Minibinder variants against a bacterial arsenic resistance regulator

An arginine on one of the target's helices sits in the middle of the site we are looking at. It offers a binder both a positively charged tip and a hydrocarbon stem that nonpolar side chains can lie against. The protein it belongs to is a bacterial arsenic resistance transcriptional regulator.

Here is the target: MNEPITPTVLFKSLADDTRTKITLLIAREGELCVCELTAALEQSQPKISRHLALLRSSGLLADRRQGQWVYYRLHPELPTWVTEVLKGVVDANQQWLDTETKRLCEMNDRPVNQTVCG

And here is our starting design, a minibinder of 94 residues: GPTAEEVFDVFAHMYDDPELQRRVREIFGALANDLGPEFLAEFRRKYEQYQAGGPVTPEQAFLAYLEALPSDEAFDRLDDALDELEREFGLEPQ

Modelled complex:
Amino acid sequence: MNEPITPTVLFKSLADDTRTKITLLIAREGELCVCELTAALEQSQPKISRHLALLRSSGLLADRRQGQWVYYRLHPELPTWVTEVLKGVVDANQQWLDTETKRLCEMNDRPVNQTVCG
Amino acid sequence: GPTAEEVFDVFAHMYDDPELQRRVREIFGALANDLGPEFLAEFRRKYEQYQAGGPVTPEQAFLAYLEALPSDEAFDRLDDALDELEREFGLEPQ
């Protein structure tokens, strides 16, 4: 359960478009709730939830509850090499996330948090 | 501990349409039957861990089910089946 994530586990966790977009958006934004991810990816909440569950189970993401909201963030105990890989992917592939970023910026009911929307 | 009915009822909370809920219960049930009693015992164990902290949410029940799955292939089977079902009910992105 508390074993450090391995390269194989990381790459298997990200061998899916939905999970990669979820992870990269969270890495860039810091934390996001299910409603923000649902809006950004235009996927059903049950689909987003099951992929979040897999990412949490792998040790890549952690969740926290604040009131009625559940937020997901990169696991705080991830090794530096993992966070460096994710940062490099985000930095090199920002355009791949443009559609999702636009949807996040256009949401009316976002929780108060920092975003790239400026 | 979680019975087959409890598993089905928890996942119904992720959807509002009664026919969709029935079909989702069939998918989860069929996979659980295929994986057998060791899977069900592990799912029950993980579900009870969440239950110690209060009423289990659909997300927590999903976590318990997924954490009990023996392989990535089992997850992919579930995900593919649910994707196809959601497509059938028009829940796909426009």
């Amino acid at each position: 359960m508390n074993e450090p994530i391995t390269p194989t586990v990381l790459f298997k966790s990200l061998a899916d478009d939905t999970r990669t977009k979820i992870t990269l958006l969270i890495a860039r934004e810091g934390e996001l709730c299910v409603c923000e991810l649902t809006a950004a990816l235009e996927q059903s909440q049950p689909k987003i939830s099951r992929h979040l569950a897999l990412l949490r189970s792998s040790g890549l993401l952690a969740d926290r509850r604040q009131g009625q909201w559940v937020y997901y963030r990169l696991h705080p105990e991830l090794p530096t090499w993992v966070t460096e890989v994710l940062k490099g992917v985000v930095d090199a592939n920002q355009q791949w996330l443009d559609t999702e970023t636009k949807r996040l910026c256009e949401m009316n009911d976002r929780p108060v948090n920092q975003t790239v929307c400026g | 501990g979680p019975t087959a009915e409890e598993v089905f009822d928890v996942f119904a909370h992720m959807y509002d349409d009664p026919e969709l809920q029935r079909r989702v219960r069939e998918i989860f049930g069929a996979l659980a039957n295929d994986l057998g009693p060791e899977f069900l015992a592990e799912f029950r164990r993980k579900y009870e861990q969440y239950q110690a902290g209060g009423p289990v949410t659909p997300e927590q029940a999903f976590l318990a089910y997924l954490e009990a799955l023996p392989s990535d292939e089992a997850f992919d089977r579930l995900d593919d089946a649910l994707d196809e079902l959601e497509r059938e009910f028009g829940l796909e992105p426009q």

That arginine is the target's Arg50. The binder meets it and its neighbours mainly through helices 4 and 5. Every structure and outcome here is computed, with a prediction of the interface standing in for any experiment. Each mutant is made from the best design so far and compared with it.

1. We begin on binder helix 5 with D72F, where the aspartate forms a salt bridge with the target's Lys12. The mutant is a better predicted binder, and we carry it forward. The new ring lies against target Lys12, Ser13 and Leu54, and nearby the binder's Asp76 gains a salt bridge to target Arg19. Covering this partly nonpolar patch seems to be worth more than the original charge pair.

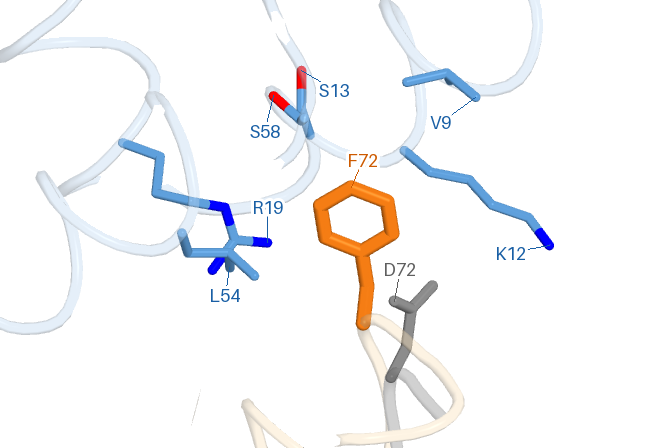
D72F, with the old side chain in gray, the new one in orange, and target residues including Lys12, Ser13 and Leu54 in blue. Each close-up shows one of several predicted models, with close polar atoms joined by dashes; the text follows the consensus of the predictions, so the two can differ.

2. One turn along the helix, F75R replaces a ring that rests on the target's Arg50, His51 and Leu54. This is a much poorer predicted binder. The arginine hydrogen bonds to target Ser57 instead, the binder shifts, and its Phe72 loses touch with target Ser13 and Leu54. A positive charge is probably unwelcome so close to Arg50, and it cannot replace the ring's packing.

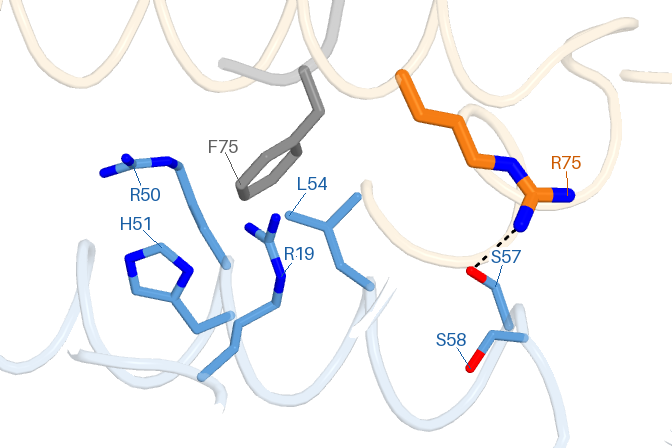
F75R, shown with target Arg50, His51, Leu54 and Ser57.

3. With F72E, we exchange the ring on target Lys12, Ser13 and Leu54 for an acid. The result is a far poorer predicted binder, so Phe72 stays. Glutamate still touches Lys12 and pairs with target Arg19, but it leaves Ser13 and Leu54, and binder Asp76 loses its own bridge to Arg19. Again, a salt bridge appears to be a poor trade for nonpolar contact here.

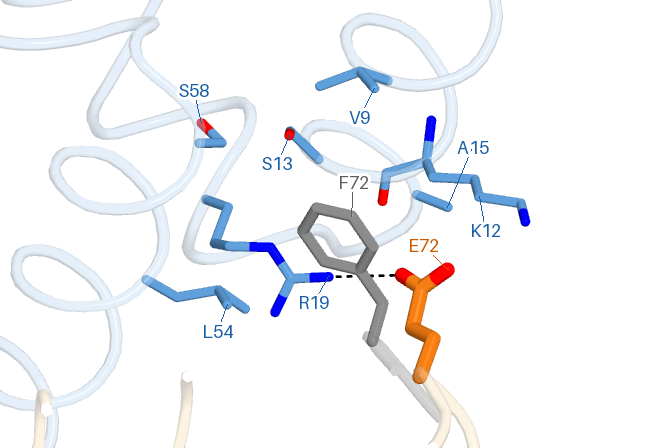
F72E among target Lys12, Ser13, Arg19 and Leu54.

4. Over on helix 4, L66V shortens a side chain that touches the target's Arg50 and Ala53. We get a better predicted binder, which becomes the best design so far. Valine sits against target Ala53 and Leu54, and binder Phe62 comes into contact with target Ser49, although salt bridges from binder Asp76 and Asp79 to target Arg19 and Lys47 disappear. The smaller side chain may let the helices fit together more comfortably.

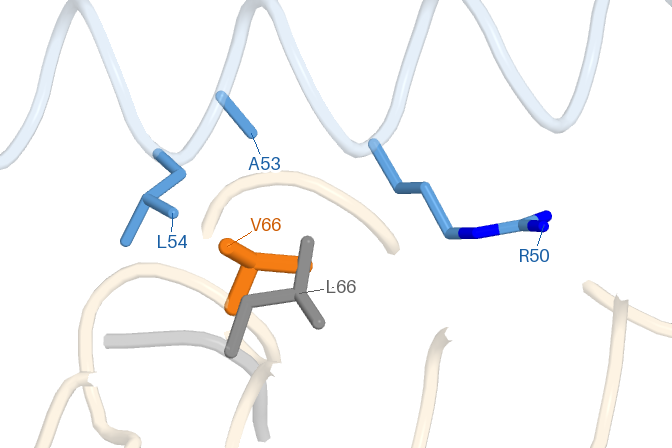
L66V facing target Arg50, Ala53 and Leu54.

5. F75L puts an aliphatic side chain where the ring meets target Arg50, His51 and Leu54. It is a much poorer predicted binder. Leucine keeps His51 and Leu54 but misses Arg50, and the binder's Tyr50 loses its hydrogen bond to target Arg56. Being hydrophobic is apparently not enough, and the ring's size and flat shape probably matter too.

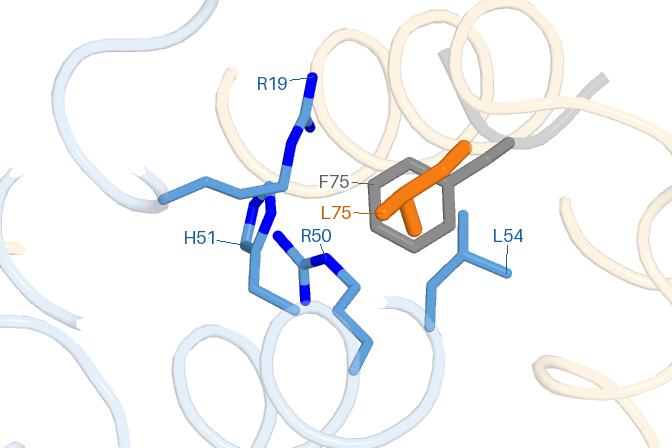
F75L beside target Arg50, His51 and Leu54.

6. Now consider V66W+D83Q. The valine touches target Ala53 and Leu54, while the aspartate, on helix 5, forms salt bridges with target Lys47 and Arg50. Together the replacements give a far poorer predicted binder. Tryptophan only grazes Ala53, and glutamine hydrogen bonds to Lys47 but has no charge to pair. Excess bulk, the missing charge or both could be responsible, and we cannot separate them.

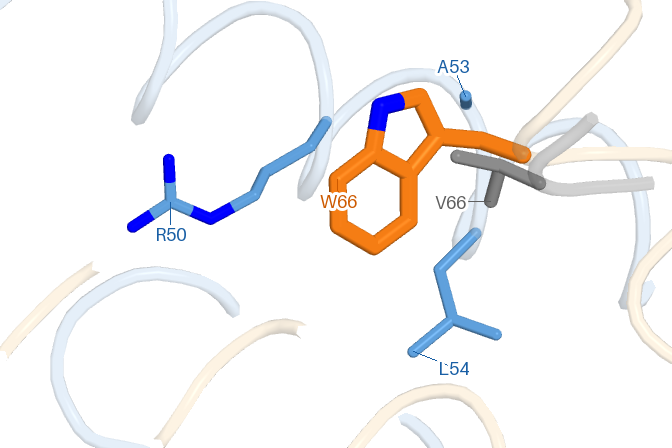
V66W against target Arg50, Ala53 and Leu54.

7. F62V+E92L changes a helix 4 ring lying on target Ser49 and Arg50, along with a loop glutamate that has no lasting contact with the target. This mutant is a better predicted binder, and both replacements go forward. Valine keeps the Arg50 contact, while leucine just brushes target Gln43. Those contacts do not explain the gain, and neither replacement can take the credit alone.

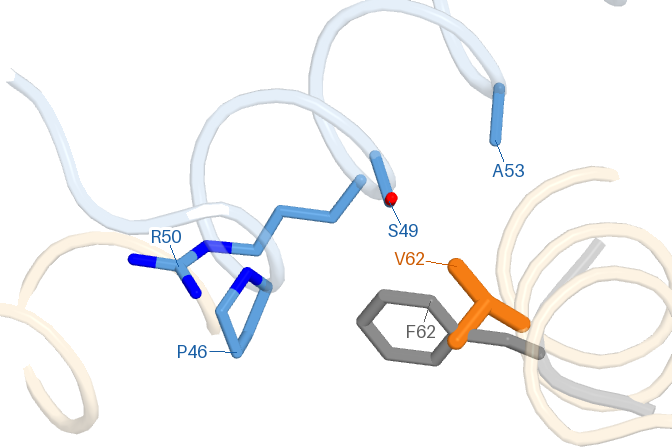
F62V near target Pro46, Ser49, Arg50 and Ala53.

8. F72Y adds a hydroxyl to the ring that covers target Lys12, Ser13 and Leu54. It is about as good a predicted binder, and we keep phenylalanine. Tyrosine holds on to Lys12 and Leu54 and hydrogen bonds to Ser13. The ring they share seems to do the work, with little added by the hydrogen bond.

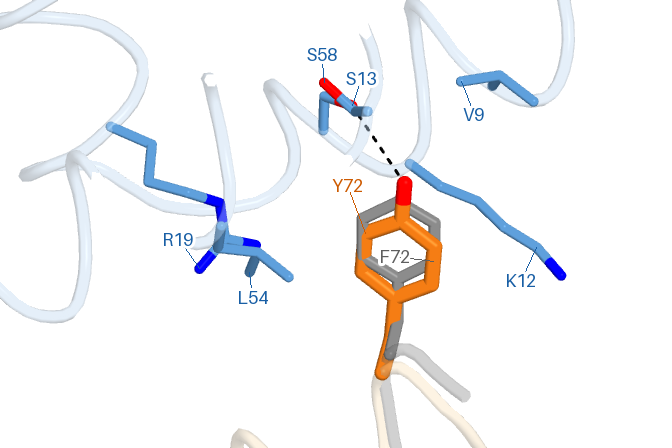
F72Y with target Lys12, Ser13 and Leu54.

9. V62M offers a longer, flexible side chain in place of the valine touching target Arg50. Predicted binding is essentially unchanged, so valine remains. Methionine also lies on Arg50, and binder Glu67 picks up a contact with target Ser57. There appears to be room for extra length here, but no reward for it.

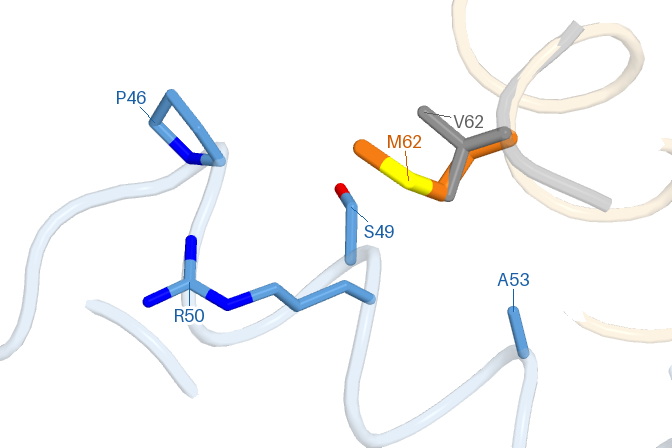
V62M alongside target Ser49, Arg50 and Ala53.

10. In F72A+F75I, both rings of helix 5 are replaced, the first from target Lys12, Ser13 and Leu54, the second from target Arg50, His51 and Leu54. We have a far poorer predicted binder. It cannot be placed on the target reliably, so there are no new contacts to describe. Losing so much nonpolar surface is a plausible cause, though this mutant cannot apportion the loss.

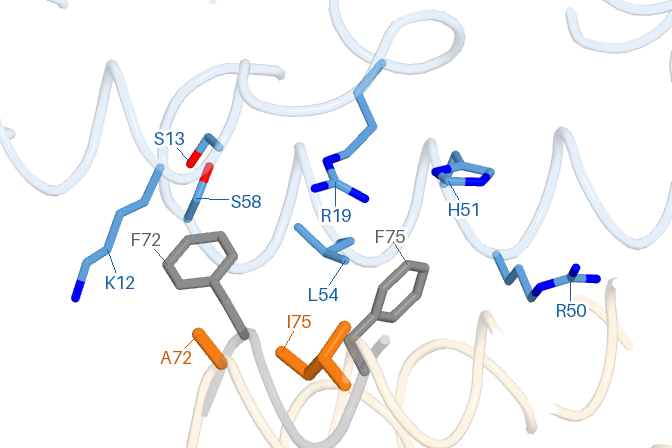
F72A+F75I, with target Lys12, Ser13, Arg50, His51 and Leu54.

11. L31Q+L63A alters a helix 2 leucine with no stable target contact and a helix 4 leucine that rests on target Ala53. The mutant is a comparable predicted binder and is not carried forward. Glutamine finds no steady partner on the target, alanine scarcely reaches Ala53, and binder Asp76 regains its bridge to target Arg19. Leu63 may contribute little, unless the changes offset one another.

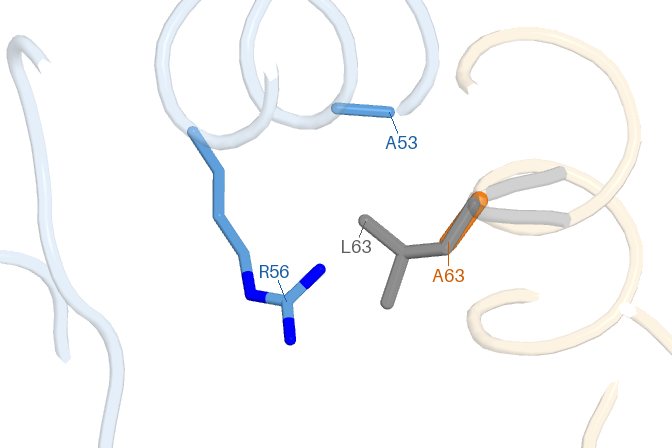
L63A opposite target Ala53 and Arg56.

12. L63A+D80E trims the same leucine on target Ala53, this time while lengthening a helix 5 aspartate that does not consistently touch the target. As a predicted binder it is about the same, and we keep neither replacement. Alanine skims target Ala53 and Arg56, and the glutamate stays unengaged. Seeing this in both pairings suggests that the bulk of Leu63 is dispensable.

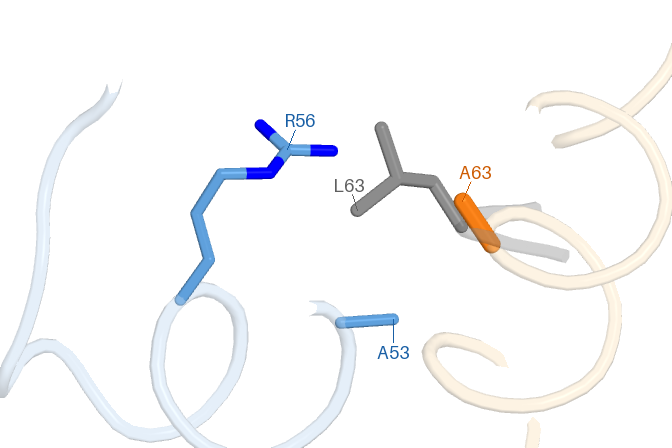
L63A, shown with target Ala53 and Arg56.

13. V62L adds a carbon to the side chain resting on target Arg50. This is neither a better nor a poorer predicted binder, and valine stays. Leucine reaches target Ser49 as well as Arg50, and binder Leu92 meets target Lys47. Since valine, methionine and leucine fare alike, the exact shape at this position probably matters little among these side chains.

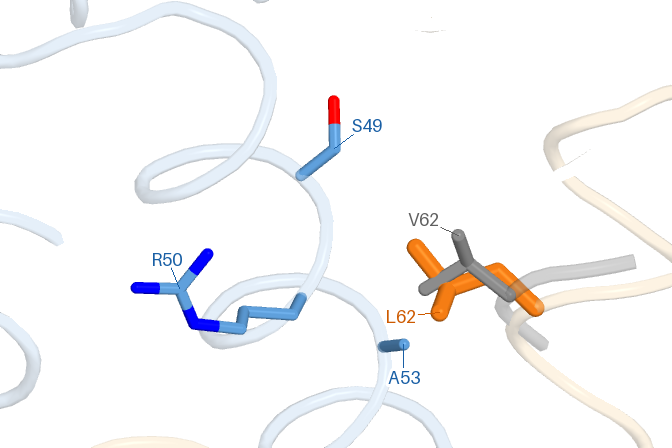
V62L next to target Ser49, Arg50 and Ala53.

14. Here is F75I on its own, replacing the ring against target Arg50, His51 and Leu54. It proves a much poorer predicted binder. Isoleucine retains only Leu54, so this replacement is costly even with binder Phe72 in place. Like leucine, it seems unable to span the surface that phenylalanine covers.

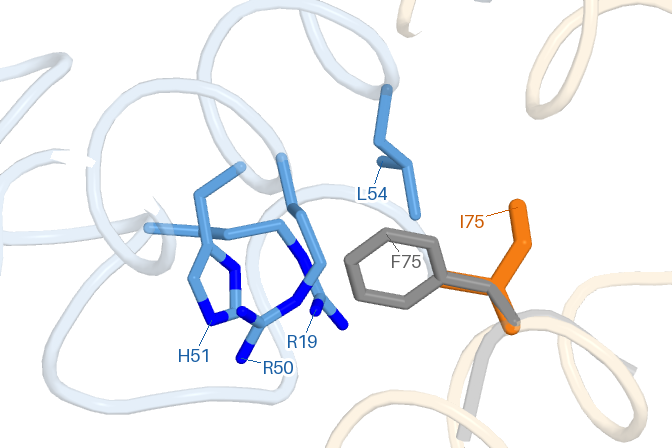
F75I among target Arg19, Arg50, His51 and Leu54.

15. D79N neutralizes a helix 5 aspartate that pairs with target Arg50 and hydrogen bonds to target His51, while lying near the like charge of target Asp16. The outcome is a similar predicted binder, and Asp79 is retained. Asparagine hydrogen bonds to both Arg50 and His51, and binder Glu59 gains a hydrogen bond to target Gln45. Relief from the repulsion may balance the lost salt bridge.

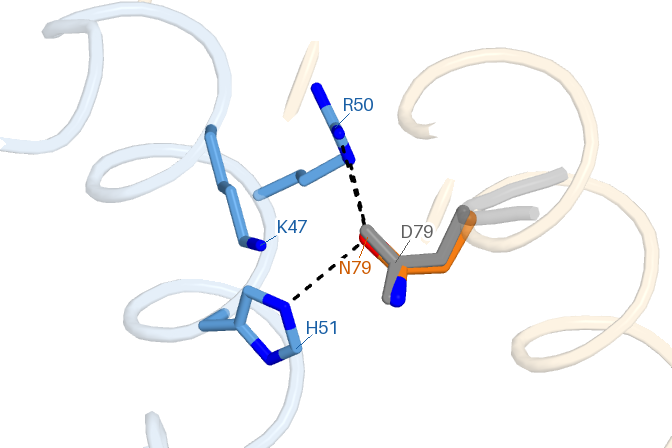
D79N beside target Lys47, Arg50 and His51.

16. E67K reverses the charge of a helix 4 glutamate that forms a salt bridge with target Arg56. Predicted binding hardly moves, and we stay with glutamate. The lysine gives up the bridge and leans on target Ser57. Perhaps this charge pair is exposed to water, where salt bridges often contribute little.

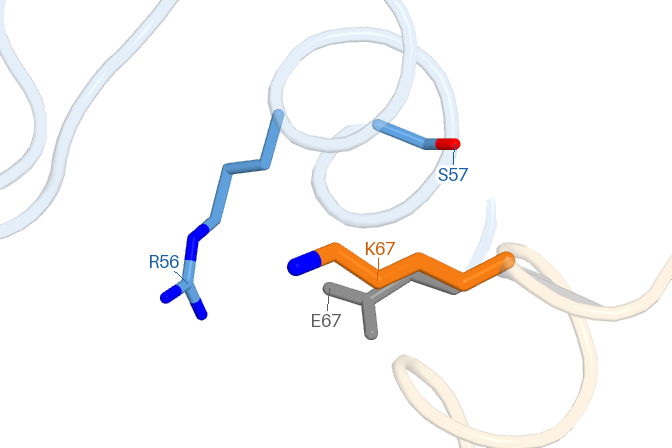
E67K near target Arg56 and Ser57.

17. E86R reverses a charge on helix 5, where glutamate hydrogen bonds to target Ser44 and pairs with target Arg50. This one is a far poorer predicted binder. The new arginine has no settled contact with the target, binder Met14 and Tyr15 come away from target Pro46, and binder Leu63 leaves target Ala53. Repulsion from Arg50 likely disturbs the interface well beyond the replaced residue.

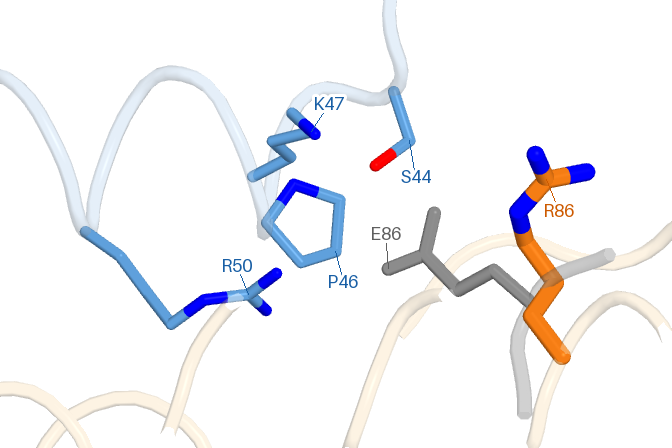
E86R with target Ser44, Pro46, Lys47 and Arg50.

18. F75D places an acid where the ring contacts target Arg50, His51 and Leu54. A much poorer predicted binder results. Aspartate does pair with Arg50 and touch Leu54, but binder Leu82 loses its contact with Arg50, and binder Asp83 loses its salt bridge there. The new acid may compete with the arginine's existing partners while leaving the ring's space unfilled.

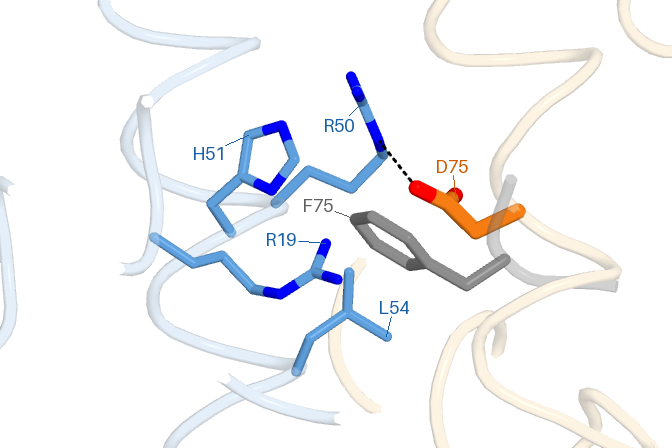
F75D facing target Arg50, His51 and Leu54.

19. L92I moves the branch point of the loop residue that lightly touches target Gln43. It is an equivalent predicted binder, so leucine stays. Isoleucine makes only glancing contact with target Gln43 and Ser44, probably too little for its shape to matter.

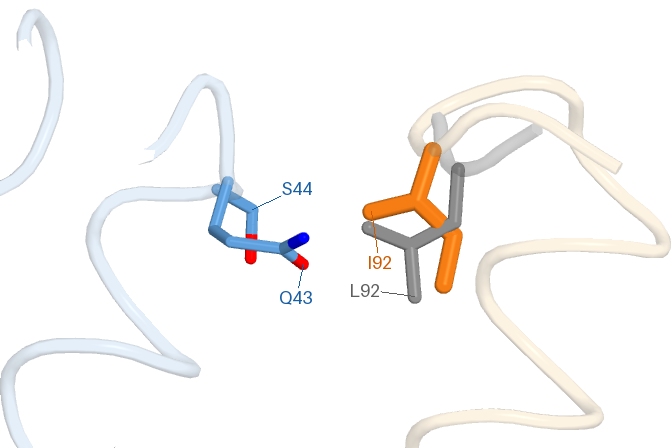
L92I close to target Gln43 and Ser44.

The best design overall is therefore mutant 7, which carries F62V+L66V+D72F+E92L relative to the start. It is a far better predicted binder than the starting design, and its interface is modelled with confidence.

Here is its sequence: GPTAEEVFDVFAHMYDDPELQRRVREIFGALANDLGPEFLAEFRRKYEQYQAGGPVTPEQAVLAYVEALPSFEAFDRLDDALDELEREFGLLPQ

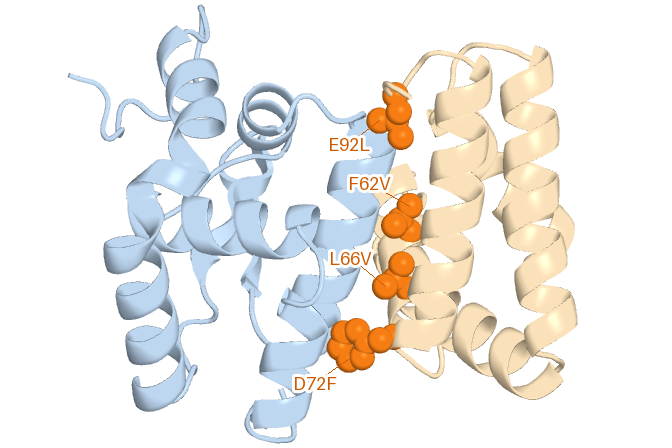
The whole final complex, with the target in pale blue, the binder in pale orange, and the side chains of F62V+L66V+D72F+E92L as orange spheres.

So what does this target want from a binder? The predictions favor aromatic rings on helix 5, gathered around the target's Leu54. Binder position 75 calls for phenylalanine, which also reaches target Arg50 and His51. Position 72 takes phenylalanine or tyrosine against target Lys12 and Ser13.

Further along that helix, the favored design surrounds target Arg50 with binder Asp79, Leu82, Asp83 and Glu86. The evidence for keeping an acid is clearest at 86 and less certain at 83, which changes only alongside another residue, while asparagine serves equally well at 79. On helix 4, the predictions prefer valine to leucine at 66, accept valine, leucine or methionine at 62, and appear forgiving at 63 and 67.

The things to avoid, as modelled, are an aliphatic or charged side chain at binder position 75, an acid at 72, a positive charge at 86, and tryptophan at 66 combined with a neutral residue at 83. Above all, the predictions favor keeping the rings at 72 and 75, even where giving one up would buy a salt bridge.